Scientist: The target is the polyisoprenoid-binding protein YceI from Flavobacterium, or possibly one domain of it, and the starting design is a 68-residue helical minibinder.

Target sequence: MKFSKKQSILVLFALVFINITASAQKNYILDTKTSFSVFGTSTLHDWEMTSASKNGNANLTVTDSKVVDINSINIDLAVETIKSGKSGMDKIAYETLNIKKFKTIKYVLKSASKVNETTWNLTGTYTIAGVSKDLKTQIKVAVVNGVVNIQGANKITFDEFGMKAPTALLGTIKTGKDLTIKFNLNYK

Starting design: DEEEEAKEEFAELKDDLTADELAYLIRKFVNYALKVAKEDDEDSEDKVKLLFEMIIKMIEIIIYYIAQ

How does the binder sit?

Colleague: All the structures and binding outcomes here come from computation, and none is an experimental measurement. The binder's first two helices face a site made of loops and a short helical stretch. In helix 1, Ala6 rests on target Leu170, while Glu9 lies against target Ala168 and hydrogen-bonds to the backbone of Leu169. Glu12 forms a salt bridge with target Lys91, and Leu13 touches target Gly88 and Leu169. Asp16 leans on target Lys86 and hydrogen-bonds to the Gly88 backbone.

In helix 2, Glu21 and Tyr24 meet target Leu44, and Glu21 also touches and hydrogen-bonds to target His45. Binder residues Leu25, Lys28, Phe29 and Tyr32 cover the target loop bearing Leu169, Leu170 and Thr172.

Scientist: What does the binder mutation Ile63Ala do?

Colleague: Predicted binding is about the same. Position 63 is in helix 3, and neither isoleucine nor alanine keeps up any contact with the target. Trimming this side chain seems to leave the interface undisturbed, and the starting design remains the incumbent, the best so far.

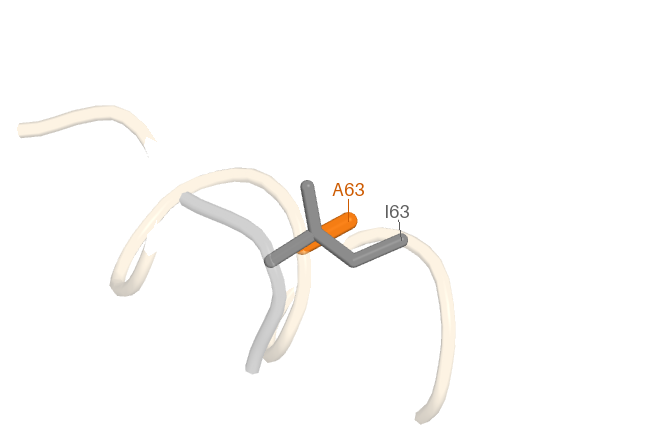
Ile63Ala has no target residue near enough to draw; in the close-ups, the old side chain is gray, the new one orange and target residues blue. The close-ups each come from a single predicted structure, whose polar contacts are dashed; the text counts only contacts that most of the models share.

Scientist: And Leu13His, in helix 1?

Colleague: Predicted binding is far weaker. Leucine sits against target Gly88 and Leu169, whereas the histidine variant has no reliable bound arrangement, so its contacts cannot be read. A rigid, polar ring probably makes a poor substitute for leucine on this nonpolar patch.

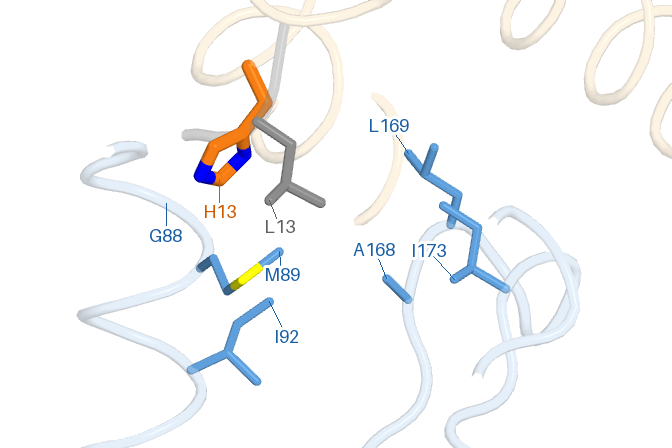
Leu13His is shown with target Gly88, Met89, Ile92, Ala168, Leu169 and Ile173.

Scientist: How does Glu3Arg fare, near the N-terminus?

Colleague: It is computed to be unfavorable. The glutamate only grazes target Leu170, and arginine makes no lasting contact. Elsewhere, binder Phe10 gains target Leu169, Leu25 moves from target Leu169 to Ile173, and Phe29 loses target Leu170. That reshuffling may be the cost, but the contacts don't explain why a charge reversal at the edge would cause it.

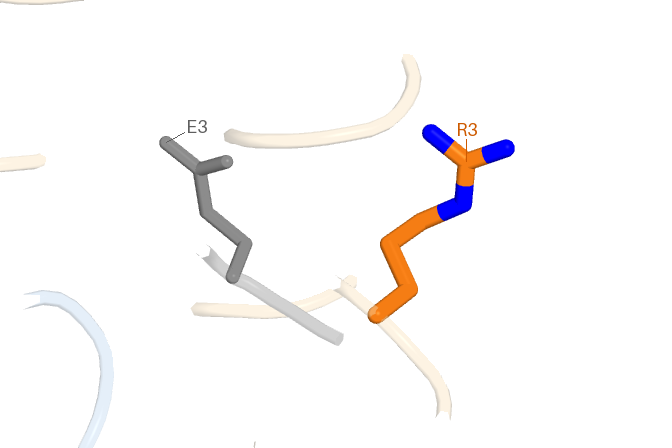
Glu3Arg is shown with the old binder overlaid on the new pose and no target residue within drawing range.

Scientist: What about Glu21Ser, in helix 2?

Colleague: Predicted binding is weaker. Glutamate reaches target Leu44 and His45, hydrogen-bonding to the latter. Serine just brushes Leu44 and is presumably too short to span the gap. Binder Ala6 picks up target Leu169, which apparently does not compensate.

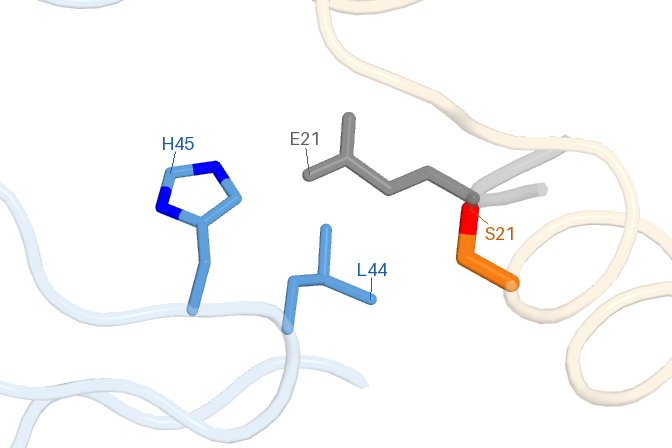
Glu21Ser appears beside target Leu44 and His45.

Scientist: Suppose the mutation is Asp16Leu.

Colleague: That is computed to be highly unfavorable. Aspartate lies against target Lys86 and accepts a hydrogen bond from the Gly88 backbone, at the start of the target's helical stretch. A short carboxylate suits the exposed backbone NH groups typical of such a spot. Leucine's side chain cannot accept that bond, which may be why this variant finds no dependable pose.

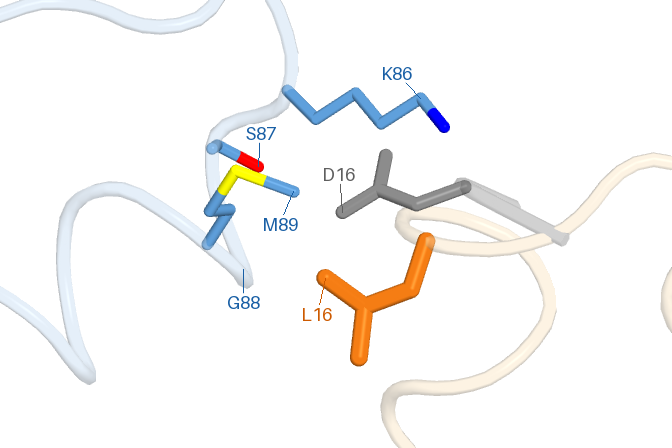
Asp16Leu is drawn with target Lys86, Ser87, Gly88 and Met89.

Scientist: What happens with Glu12Lys?

Colleague: Predicted binding is essentially unchanged. Glutamate lies along target Lys91 and pairs with its charge, while lysine forms a salt bridge with target Glu95 instead. Binder Asp16 also gains a hydrogen bond to the target's Met89 backbone. With a partner nearby for either charge, one pairing seems to stand in for the other. The incumbent stays.

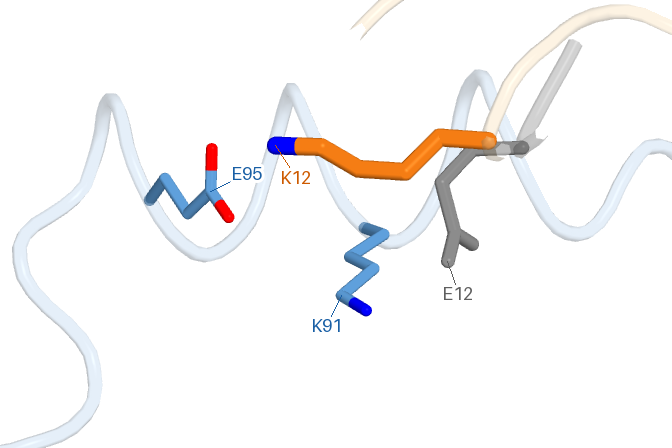
Glu12Lys is shown with target Lys91 and Glu95.

Scientist: And Tyr24Phe?

Colleague: The computed effect is roughly neutral. Both rings rest on target Leu44, so the hydroxyl looks dispensable. Binder Ala6 gains target Leu169, Glu12 stops lying against target Lys91, and Glu21 loses its hydrogen bond to target His45. That bond can apparently go at little net cost, so it may not be the whole reason serine fares worse at 21.

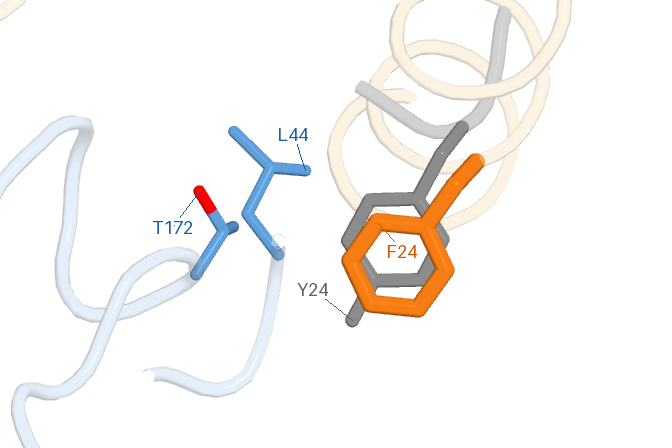
Tyr24Phe appears with target Leu44 and Thr172.

Scientist: Then what does Glu21Tyr do?

Colleague: It makes predicted binding weaker. Tyrosine keeps target Leu44 but gives up His45, reaching Ile173 and hydrogen-bonding to the Thr172 backbone. Binder Leu25 gains target Thr172, but Phe29 loses it, and Tyr24 comes off target Leu44. The bulky ring seems to make its contacts at its neighbors' expense. Given the serine result too, glutamate may simply have a suitable size and reach.

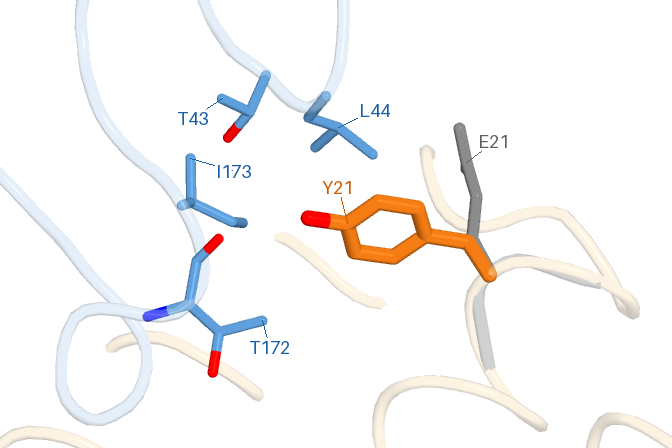
Glu21Tyr is shown with target Thr43, Leu44, Thr172 and Ile173, with the old binder overlaid on the new pose.

Scientist: How does Phe10Asp come out?

Colleague: Predicted binding is much weaker, and no credible pose emerges. Phenylalanine makes only glancing contact with target Leu169, too little to explain the size of the loss. The ring may help hold the binder's helices together, or a charge may be unwelcome so near the target's leucine, but both ideas are inferences.

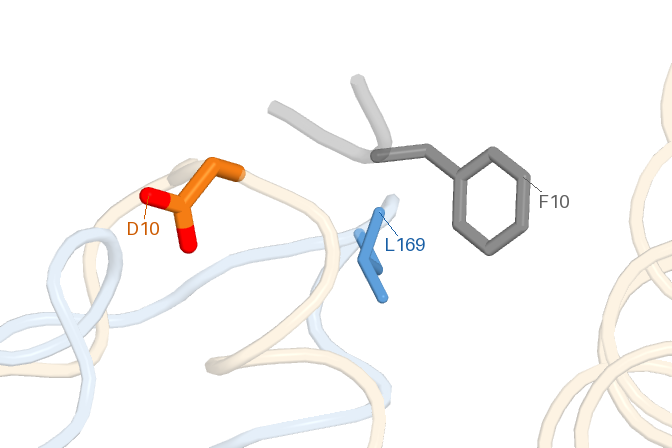
Phe10Asp is drawn near target Leu169, with the variant overlaid on the earlier design's pose.

Scientist: What about Tyr24Pro?

Colleague: Proline there is computed to be unfavorable. It loses tyrosine's contact with target Leu44 and forms no steady replacement. Binder Leu25 shifts from target Leu169 to Thr172, while Phe10 gains Leu169. Since phenylalanine is tolerated, losing the ring is a likely cause. Proline also lacks a backbone NH and may distort helix 2.

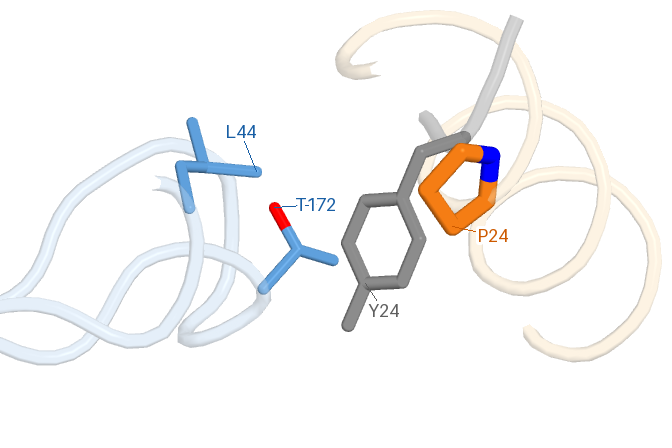
Tyr24Pro is shown beside target Leu44 and Thr172.

Scientist: And Leu13Ala?

Colleague: Predicted binding is weaker. Alanine holds on to neither target Gly88 nor Leu169. Binder Glu12 abandons target Lys91 to touch and hydrogen-bond to Ser87, Glu2 gains target Leu170, and Phe29 loses it. A methyl group probably leaves a gap that lets the binder shift. Together with the histidine result, this suggests position 13 needs both bulk and nonpolar character.

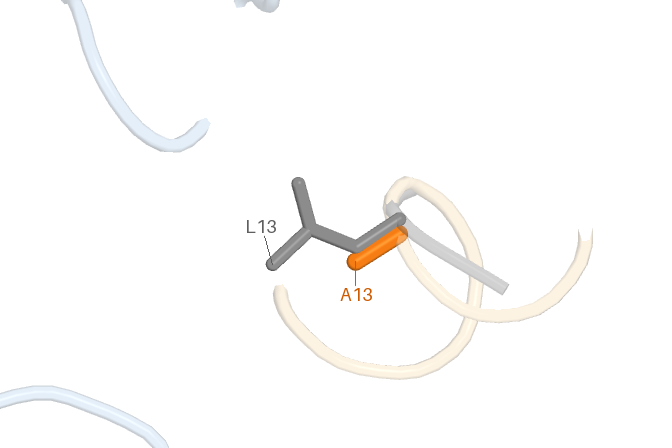
Leu13Ala is shown with the old binder overlaid on the new pose and no target residue close enough to include.

Scientist: What does Leu25Val do?

Colleague: Predicted binding is stronger. Valine keeps leucine's contact with target Leu169 and adds Thr172. Binder Tyr24 also gains that threonine, while Phe29 lets go of it. The shorter, still hydrophobic side chain plausibly allows helix 2 to settle more snugly against the loop. The Leu25Val variant becomes the incumbent, and the mutation is carried forward.

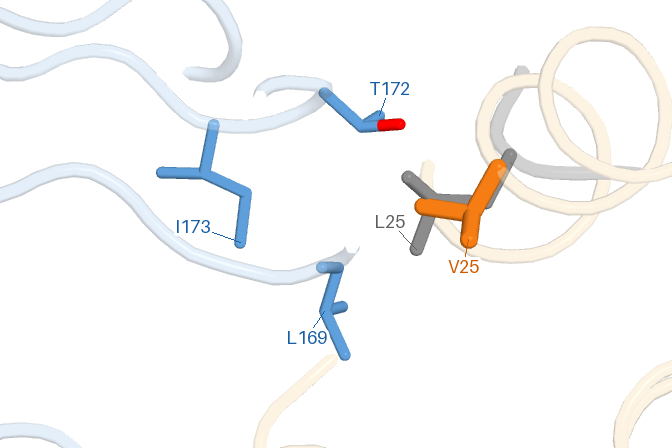
Leu25Val appears with target Leu169, Thr172 and Ile173.

Scientist: On that background, how does Asp16Tyr fare?

Colleague: Against the incumbent, it is computed to be unfavorable. Here Asp16 touches target Lys86, hydrogen-bonds to it through the binder's backbone, and also bonds to the target's Gly88 backbone. Tyrosine still touches Lys86 but trades those bonds for ones to target Ser87, including its backbone. Neither leucine nor tyrosine offers a compact carboxylate, which seems to be what this spot prefers.

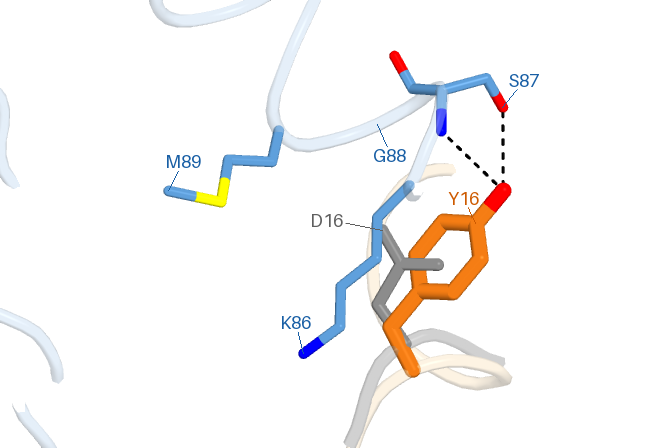
Asp16Tyr is drawn with target Lys86, Ser87, Gly88 and Met89.

Scientist: What about Phe29Asn?

Colleague: Predicted binding is far weaker than the incumbent's. Phenylalanine covers target Leu169 and Leu170, while asparagine leaves both and hydrogen-bonds to target Thr172. That polar link is probably poor compensation for uncovering the leucines.

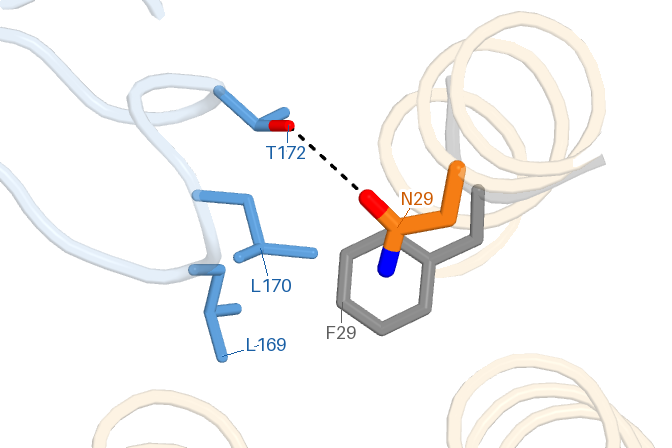
Phe29Asn is shown with target Leu169, Leu170 and Thr172.

Scientist: And Glu12Leu?

Colleague: That one is computed to be favorable. Leucine gives up the salt bridge but stays against target Lys91 and adds Gly88. Lysine's long hydrocarbon stem and glycine's bare backbone can both accommodate a nonpolar neighbor. Since reversing the charge at 12 changes little, covering this surface seems worth more than either exposed ion pair. The mutation is kept.

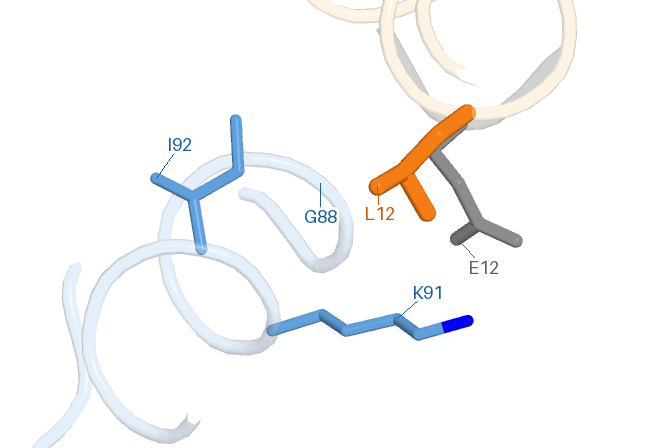
Glu12Leu appears with target Gly88, Lys91 and Ile92.

Scientist: Which design is best overall?

Colleague: The one carrying Glu12Leu + Leu25Val. Its predicted binding is far stronger than the starting design's, and its interface is modelled with confidence.

Final design: DEEEEAKEEFALLKDDLTADELAYVIRKFVNYALKVAKEDDEDSEDKVKLLFEMIIKMIEIIIYYIAQ

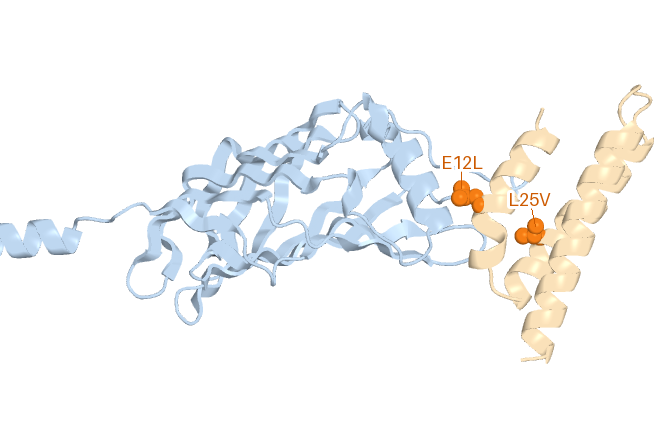
The whole final complex has the target in pale blue, the binder in pale orange and the side chains that differ from the start as orange spheres.

Scientist: So what does this target want from a binder?

Colleague: The predictions favor nonpolar cover for the target's Leu169 and Leu170 and for the surface around Gly88. On the binder, that means leucine at 13, a large hydrophobic ring at 29, compact valine at 25, and leucine in preference to a charge at 12. Phe10 is worth keeping despite its marginal contact.

They also favor aspartate at binder position 16, hydrogen-bonded to the target's Gly88 and Met89 backbone in the final design. Near target Leu44, they prefer glutamate at 21 and either aromatic ring tried at 24. Binder Ala6, Glu9, Lys28 and Tyr32 complete the interface, but no variant tests them.

What they disfavor is polar replacements at 10, 13 or 29, shrinking 13 to alanine, bulky uncharged residues at 16, serine or tyrosine at 21, proline at 24 and arginine at 3. Here a new hydrogen bond is not expected to pay if it costs hydrophobic packing.